# Shaping a minibinder against a CarD-like protein

The target is a CarD-like/TRCF RNAP-interacting domain-containing protein from Agathobacter, possibly just one domain of it. Its site combines an exposed strand edge, neighbouring loops and helical surfaces bearing charged side chains.

Target sequence: MFEVGEYVLKIGNGVCRIDQIGHPDFAVGDKTQMYYYLVPEVKKGSKLYVPVEGAETKIRDVMTKEEAMELIGQFTRIEPLQVKVEKLREQEYKEAIRSGKPHCLVSVLKDLYNRRKARQDAGKKSTACDEKYFRMAEDELYTELAFALDKDIDDIPVMISEEFLNQ

Starting design, an 84-residue minibinder: GISQEEIDAMYDEILVAAFRVLLMGDDESERDLERLIEKYERRLKEEIDKDLPPGEHAKVTIEADMSVENGKGKVHVDVDIEVQ

Computed backbone of the complex, before any changes:
Amino acid sequence: MFEVGEYVLKIGNGVCRIDQIGHPDFAVGDKTQMYYYLVPEVKKGSKLYVPVEGAETKIRDVMTKEEAMELIGQFTRIEPLQVKVEKLREQEYKEAIRSGKPHCLVSVLKDLYNRRKARQDAGKKSTACDEKYFRMAEDELYTELAFALDKDIDDIPVMISEEFLNQ
Amino acid sequence: GISQEEIDAMYDEILVAAFRVLLMGDDESERDLERLIEKYERRLKEEIDKDLPPGEHAKVTIEADMSVENGKGKVHVDVDIEVQ
């Protein structure tokens, strides 16, 4: 359970602050259902409404600074996502991203980076689908890392690239 | 507003349509799912907007995530409500 003022990672929306816990003015389903009111850090003019019951499928704690540094240091050791069924590749990316686990986001990014590179070497452009999931995974991971490390989001790709080069 | 019974029916309808996509894997089943999702996104948005202060509006996103695990189809339906 989370409290007002806490920061959480909302899957698909990045780092959010819990602004309020209560019953929203709009009625969707059971009127007695409690909601977290989340304000995304990257989109502070909006508010997300997440039912408290079952919230663990949608929100989790944000990585600590120490956890973020550990993840970056292990980046080269995380295996690219191994797609089990090629025709369901898009669904496998969705499932990995929806897991909410940072290492799963890294595995997706590494697989999609490898695919981008292979197509580039063959003289082809990345597919729209691949770029969609690359952006989704990248945006979610990098905004959380930037928040946890108290850095500009533009610094994150540089830190990750330096880790690759020092392997 | 929208009753819990209507919400439950929405989830059931989307689940069935998503399982049809897993079974059939054709453009027709995918388009049917997409239209159904758009229908419910619009309906939820309309009902939520009625209760919001002037100048505020909802964006409702419904996603049906389909996968195969241990030879069994699995579907997860997620509803996100954003107000701006």
């Amino acid at each position: 359970m989370f409290e007002v003022g806490e920061y959480v990672l909302k899957i698909g929306n990045g780092v959010c602050r819990i602004d309020q816990i209560g019953h929203p003015d709009f009625a969707v389903g059971d009127k007695t259902q409690m909601y977290y009111y989340l304000v995304p850090e990257v989109k502070k003019g909006s508010k997300l409404y997440v039912p408290v019951e079952g919230a663990e499928t949608k929100i989790r704690d944000v990585m600590t600074k120490e956890e973020a540094m550990e993840l970056i240091g292990q980046f080269t050791r995380i295996e690219p996502l191994q797609v089990k069924v090629e025709k369901l590749r898009e669904q496998e990316y969705k499932e990995a991203i929806r897991s909410g686990k940072p290492h799963c986001l890294v595995s997706v990014l590494k697989d999609l980076y490898n695919r981008r590179k292979a197509r580039q070497d063959a003289g082809k452009k990345s597919t729209a689908c691949d770029e969609k999931y690359f952006r989704m995974a990248e945006d979610e991971l990098y905004t959380e890392l930037a928040f946890a490390l108290d850095k500009d989001i533009d610094d994150i790709p540089v830190m990750i690239s330096e880790e690759f080069l020092n392997q | 507003g929208i009753s819990q019974e209507e919400i439950d029916a929405m989830y059931d309808e989307i689940l069935v349509a998503a399982f049809r996509v897993l079974l059939m894997g054709d453009d027709e089943s995918e388009r049917d799912l997409e239209r159904l999702i758009e229908k419910y996104e619009r309906r939820l948005k309309e009902e939520i907007d009625k209760d919001l202060p002037p100048g505020e509006h909802a964006k409702v996103t419904i996603e049906a995530d389909m996968s195969v695990e241990n030879g069994k189809g699995k579907v997860h339906v997620d509803v996100d409500i954003e107000v701006q």

All structures and binding outcomes here are computed predictions, not measurements. Each variant is made from the running best and compared with it. Mutations are always in the binder.

## The paired strand and the target's loops

In the binder's second strand, Ile81 rests against target Phe26 and Tyr49, and Val83 against Tyr49. Their backbones hydrogen-bond to target Tyr49 and Lys47, respectively. How does Ile81→Ala with Val83→Ile look for binding?

Result: Very poor; predicted binding deteriorates sharply. No reliable bound arrangement emerges. Alanine may leave a hydrophobic gap, or isoleucine may crowd the paired strands.

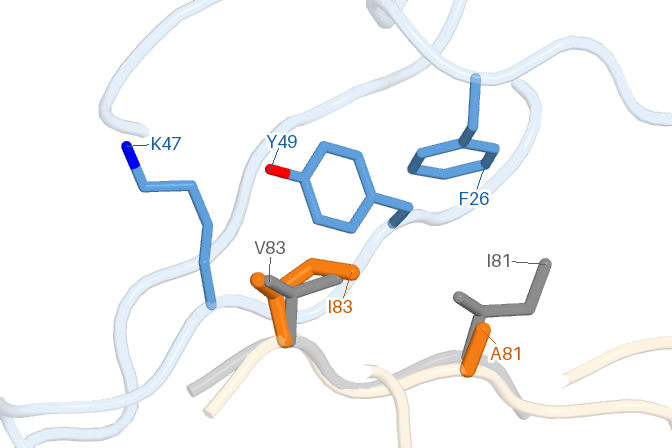
Ile81→Ala and Val83→Ile are laid onto the earlier pose beside target Phe26, Lys47 and Tyr49, with old side chains gray, new ones orange and target residues blue. In every panel, a dashed line is a polar contact in that particular model; the description keeps to bonds found in a majority of the models.

Binder Ile2, in a loop, forms backbone hydrogen bonds with target Ala27 and Gly29. True or false: the Ile2→Arg variant would outperform the running best.

Result: False, it is predicted to underperform badly. Arginine instead bonds to the backbone of target Phe26 and leans on Val28, while binder Gln4 loses its contacts. The long, charged side chain may unsettle the fit along this target loop.

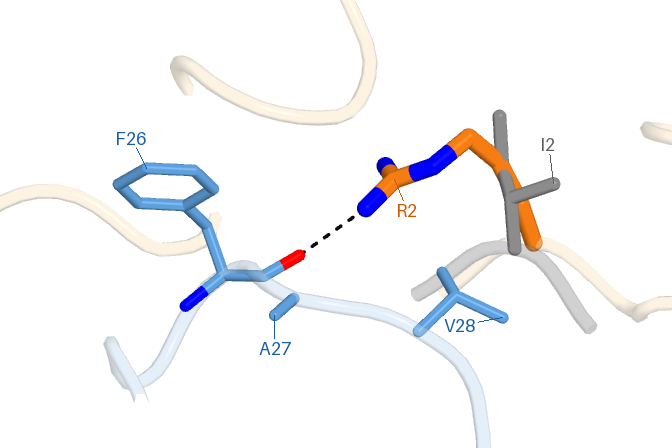
Ile2→Arg is shown with target Phe26, Ala27 and Val28.

Binder Ala64, in the first strand, has no lasting target contact, while Ile81 lies against target Phe26 and Tyr49. Is Ala64→Glu with Ile81→Met predicted to strengthen or weaken binding?

Result: Predicted to weaken it. Glu64 only grazes target Lys94. Met81 keeps the backbone pairing but trades both aromatic partners for target Tyr35, a plausible cost, although neither mutation is tested alone.

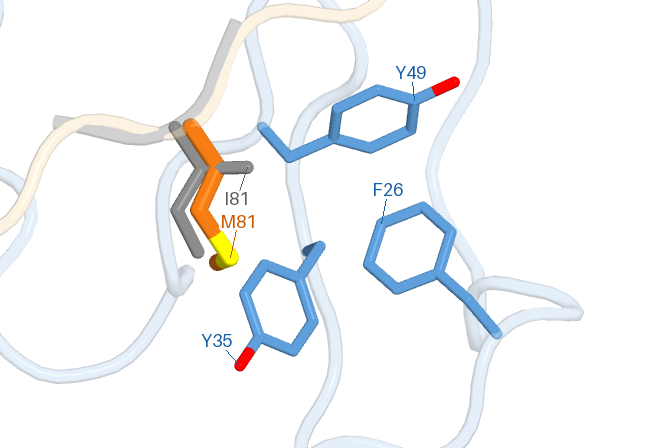
Ile81→Met is shown with target Phe26, Tyr35 and Tyr49.

Binder loop residue Leu52 brushes target Phe26, and Val83 sits against target Tyr49. Would Leu52→Tyr with Val83→Leu disrupt binding?

Result: Yes, modelled binding is severely disrupted. The binder cannot be placed with confidence. Both side chains grow, so crowding at either position is possible.

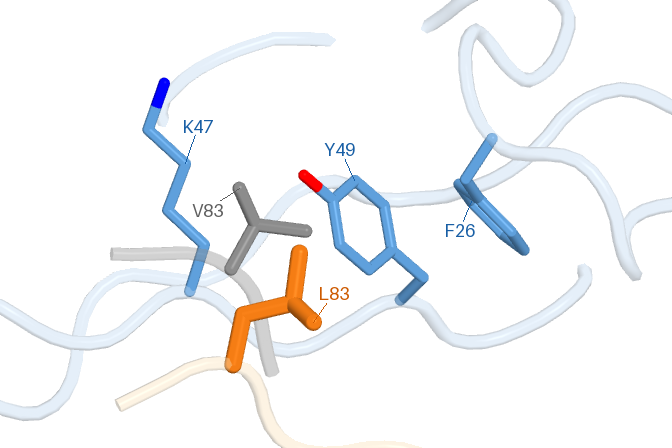
Val83→Leu is shown with target Phe26, Lys47 and Tyr49.

Leu44, in the binder's second helix, just reaches target Val28. Binder Glu82 forms a salt bridge with target Lys43 and contacts Ser46 and Leu48. Is the variant with Leu44→Phe and Glu82→Gln a weaker or stronger partner?

Result: Weaker, by prediction. Phe44 makes no consistent contact, and Gln82 keeps everything except the salt bridge. The missing charge may be responsible, though phenylalanine could contribute.

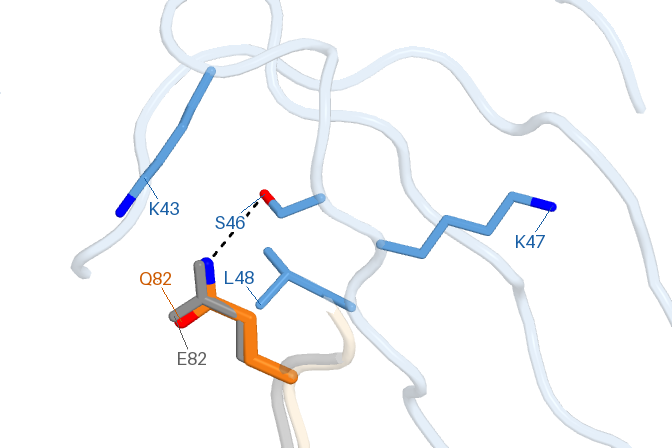
Glu82→Gln is shown with target Lys43, Ser46 and Leu48.

Asp80, in the binder's second strand, forms salt bridges with target Lys10 and Lys58. Is it true that Asp80→Val would leave binding unaffected?

Result: No, predicted binding drops steeply. Valine touches target Val50 and Lys58, the binder shifts, and its Ile2 loses its backbone bonds. Fresh contacts elsewhere apparently cannot replace a negative charge between two lysines.

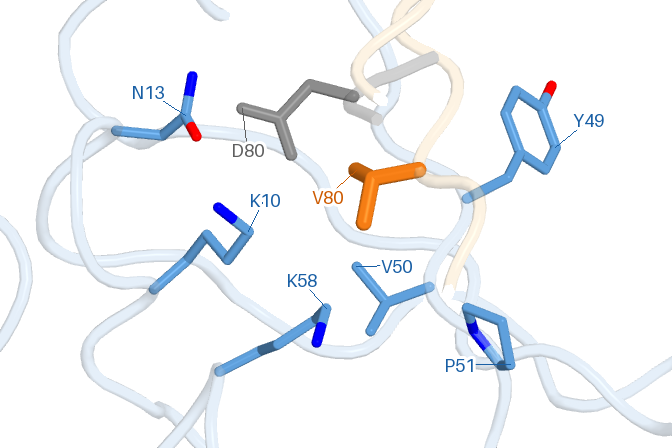
Asp80→Val is shown with target Lys10, Val50 and Lys58.

## The binder's first helix and its strands

Ile7, in the binder's first helix, touches target Val28, and the backbone of binder strand residue Val79 hydrogen-bonds to target Lys58. How does Ile7→Leu with Val79→Met look for binding?

Result: Promising: predicted binding improves, and both mutations enter the running best. The new residues make the same contacts as the old, so contacts do not explain the gain, and neither mutation can be credited alone.

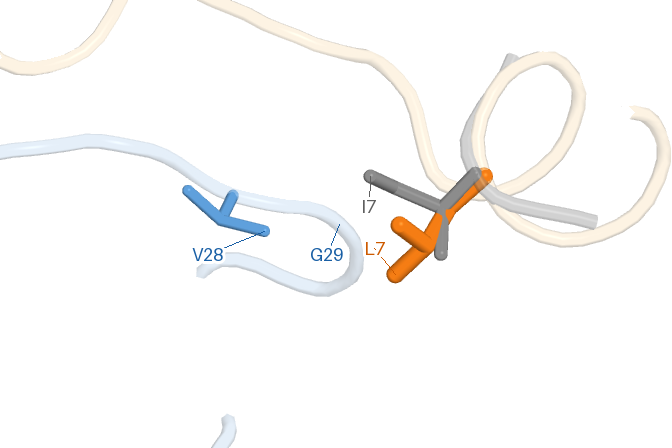
Ile7→Leu is shown with target Val28 and Gly29.

Asp65, in the binder's first strand, lies against target Arg98 and forms a salt bridge with it. True or false: the Asp65→Phe variant would outperform the running best.

Result: True, it is predicted to outperform it, and Phe65 is carried forward. The ring rests on target Lys94 and Arg98. Binder Glu63 gains a salt bridge to Lys94, and binder Leu22 meets target Leu88. Lysine and arginine have long hydrocarbon stems, and covering them probably outweighs the old charge pair.

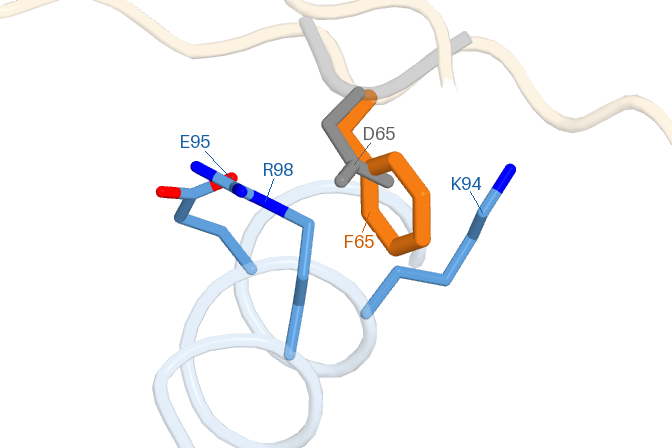
Asp65→Phe is shown with target Lys94, Glu95 and Arg98.

Nearby, binder Glu63 now lies along target Lys94 and pairs with its charge. Is Glu63→Asp predicted to strengthen or weaken binding?

Result: Neither; predicted binding stays about the same, and Glu63 is retained. The shorter aspartate loses hold of the lysine, and binder Leu22 leaves target Leu88, suggesting that both contacts are dispensable.

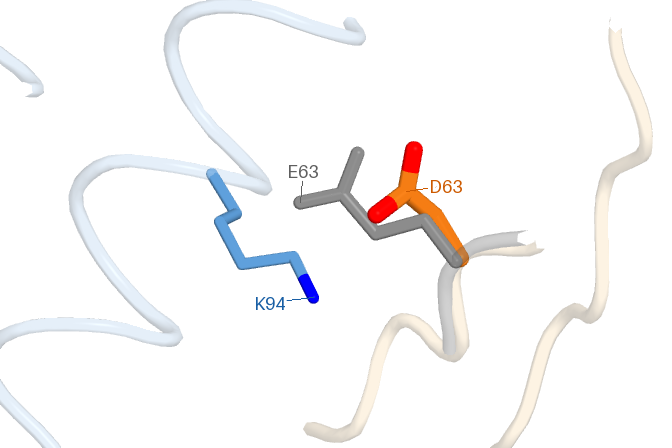
Glu63→Asp is shown with target Lys94.

## Around the target's Phe26 and Val28

In the binder's first helix, Gln4 touches target Gly29 and bonds to the backbone of Asp30, while Leu7 covers target Val28. Would Gln4→Met with Leu7→Gln disrupt binding?

Result: Yes, computed binding weakens. Met4 touches target Gly29 and Asp30 without the hydrogen bond, and Gln7 leaves Val28 to bond with the Gly29 backbone. Either the lost bond or the lost hydrophobic contact could matter.

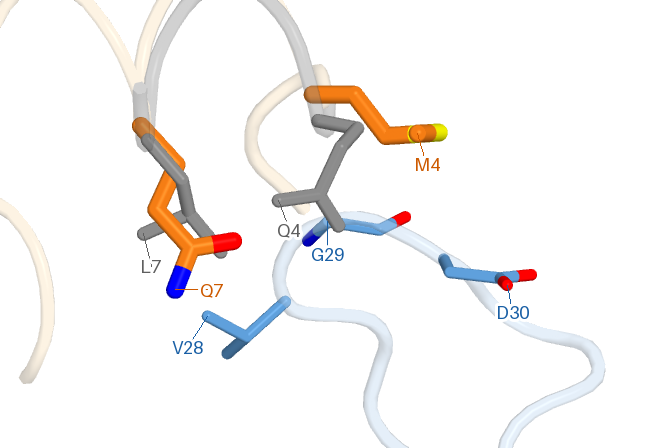
Gln4→Met and Leu7→Gln are shown with target Val28, Gly29 and Asp30.

Ile48, in the binder's second helix, contacts target Phe26 and Val28. Binder Val83 pairs with target Lys47 and touches Tyr49. Is the variant with Ile48→Leu and Val83→Lys a weaker or stronger partner?

Result: Much weaker, in the prediction. Both positions keep their contacts, though binder Gln4 and Gln84 lose packing against target Gly29 and Ser46, respectively. A positive charge near target Lys47 may be unfavorable, but the contacts do not fully explain the drop.

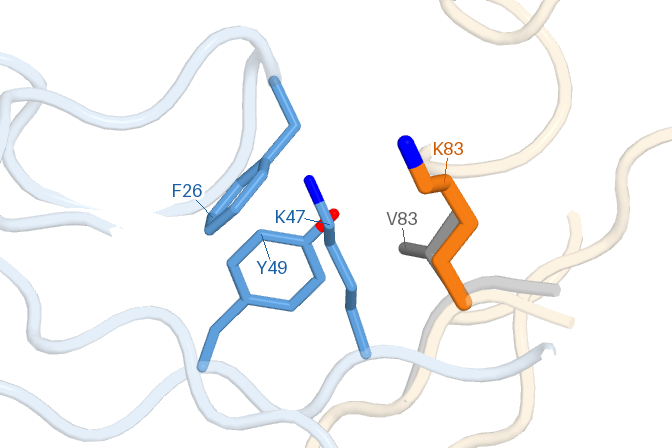
Val83→Lys is shown with target Phe26, Lys47 and Tyr49.

## The target's helical surface

On the binder's strands, Glu69 has no stable target contact, while His76 rests on target Arg98 and hydrogen-bonds to it. Is it true that Glu69→Asp with His76→Lys would leave binding unaffected?

Result: Yes, predicted binding is essentially unaffected, and the running best stands. Asp69 remains out of contact, and Lys76 puts a like charge near Arg98. That tolerance suggests the histidine's bond contributes little.

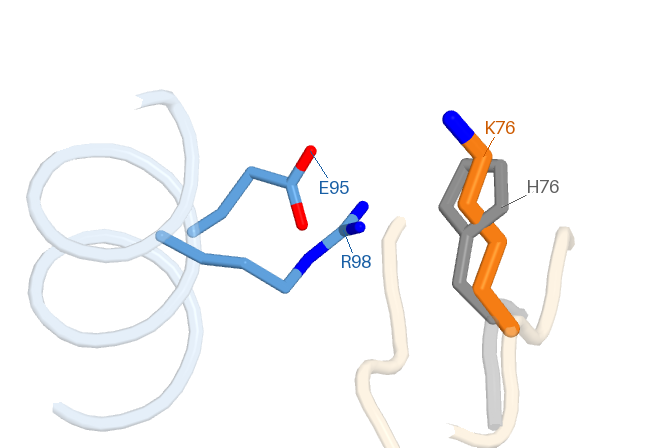
His76→Lys is shown with target Glu95 and Arg98.

Binder Glu63 pairs with target Lys94, and binder Phe65 covers both Lys94 and Arg98. How does Glu63→Asp with Phe65→Asp look for binding?

Result: Poor; modelled binding deteriorates. Asp65 restores the salt bridge to target Arg98, but both positions lose Lys94. Since Glu63→Asp alone is neutral, removing the ring is the likely cause.

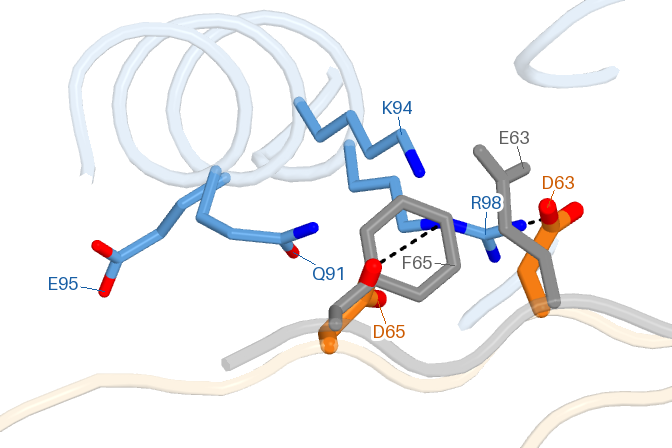
Phe65→Asp and Glu63→Asp are shown with target Gln91, Lys94, Glu95 and Arg98.

Binder Phe65 spans target Lys94 and Arg98. True or false: the Phe65→Glu variant would outperform the running best.

Result: False, it is expected to underperform. Glutamate forms a salt bridge with Arg98, but neither it nor binder Glu63 holds Lys94. A longer acid seems no substitute for a broad nonpolar face.

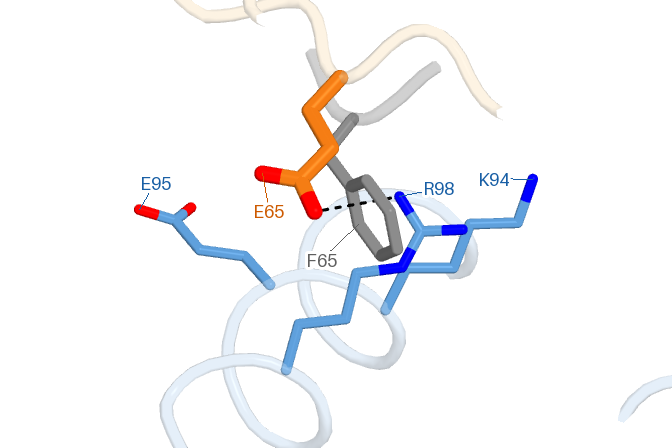
Phe65→Glu is shown with target Lys94, Glu95 and Arg98.

## The binder's two ends and its first strand

Binder Glu82 contacts target Lys43, Ser46 and Leu48. Is Glu82→Pro predicted to strengthen or weaken binding?

Result: Predicted to weaken it greatly. No dependable complex is found. Proline removes the charge and probably distorts the strand between two residues that pair with the target's backbone.

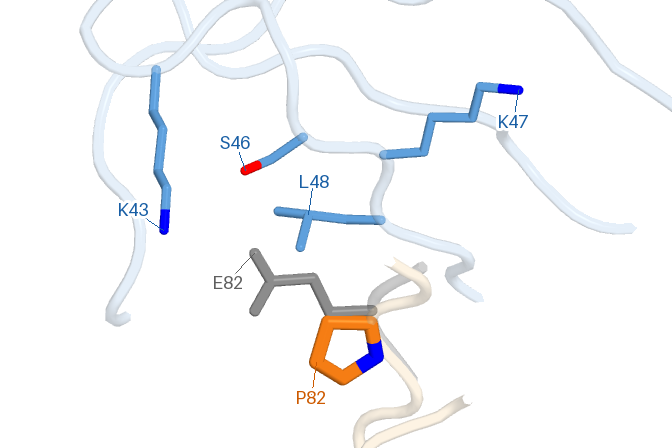
Glu82→Pro is shown with target Lys43, Ser46, Lys47 and Leu48.

Binder Gln4 engages target Gly29 and Asp30, and binder Phe65 lies over target Lys94 and Arg98. Would Gln4→Leu with Phe65→Glu disrupt binding?

Result: Yes, predicted binding falls. Leu4 keeps only the Gly29 contact, while Glu65 pairs with Arg98 and gives up Lys94. Phe65→Glu is unfavorable by itself, so leucine's share is uncertain.

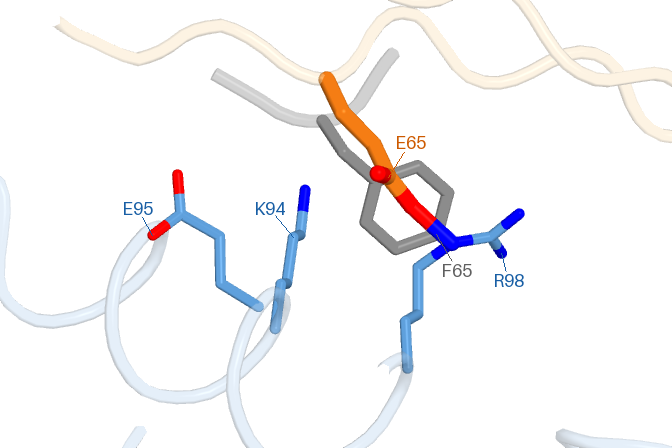
Phe65→Glu appears beside target Lys94, Glu95 and Arg98.

Binder Ile2 bonds through its backbone to target Ala27 and Gly29. Is the Ile2→Phe variant a weaker or stronger partner?

Result: Apparently neither; predicted binding is similar, and Ile2 stays. Phe2 keeps just the Gly29 bond, while binder Leu44 settles against target Val28. Set beside the arginine variant, this suggests the position tolerates bulk better than positive charge.

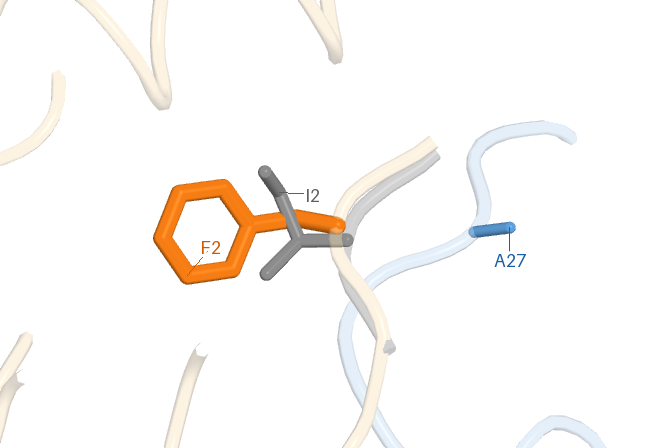
Ile2→Phe is shown with target Ala27.

## What this target wants

The overall best carries Ile7→Leu, Asp65→Phe and Val79→Met. It is predicted to bind far better than the starting design, with a confidently modelled interface.

Final sequence: GISQEELDAMYDEILVAAFRVLLMGDDESERDLERLIEKYERRLKEEIDKDLPPGEHAKVTIEAFMSVENGKGKVHVDMDIEVQ

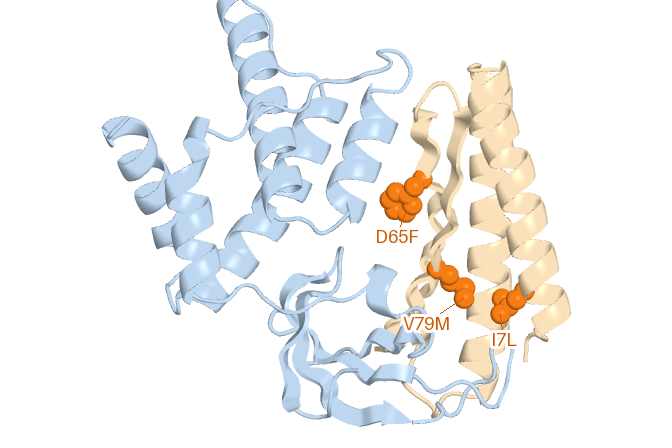
The final complex has the target in pale blue and the binder in pale orange, with side chains that differ from the start as orange spheres.

The predictions favor a binder strand that pairs with target Lys47 and Tyr49 and alternates acidic with branched hydrophobic side chains. Asp80 and Glu82 meet target lysines, while Ile81 and Val83 lie against the target's aromatic patch. At binder position 65, they favor an aromatic ring across target Lys94 and Arg98 over either acid. Along the target loop from Phe26 to Asp30, the favored design offers nonpolar side chains at binder positions 2, 7 and 48, plus a hydrogen bond from Gln4.

The predictions argue against arginine at binder position 2, valine at 80 and proline at 82. Every variant that alters Ile81 or Val83 also fares worse, though always with a second mutation present. Binder positions 63, 69 and 76 appear more forgiving.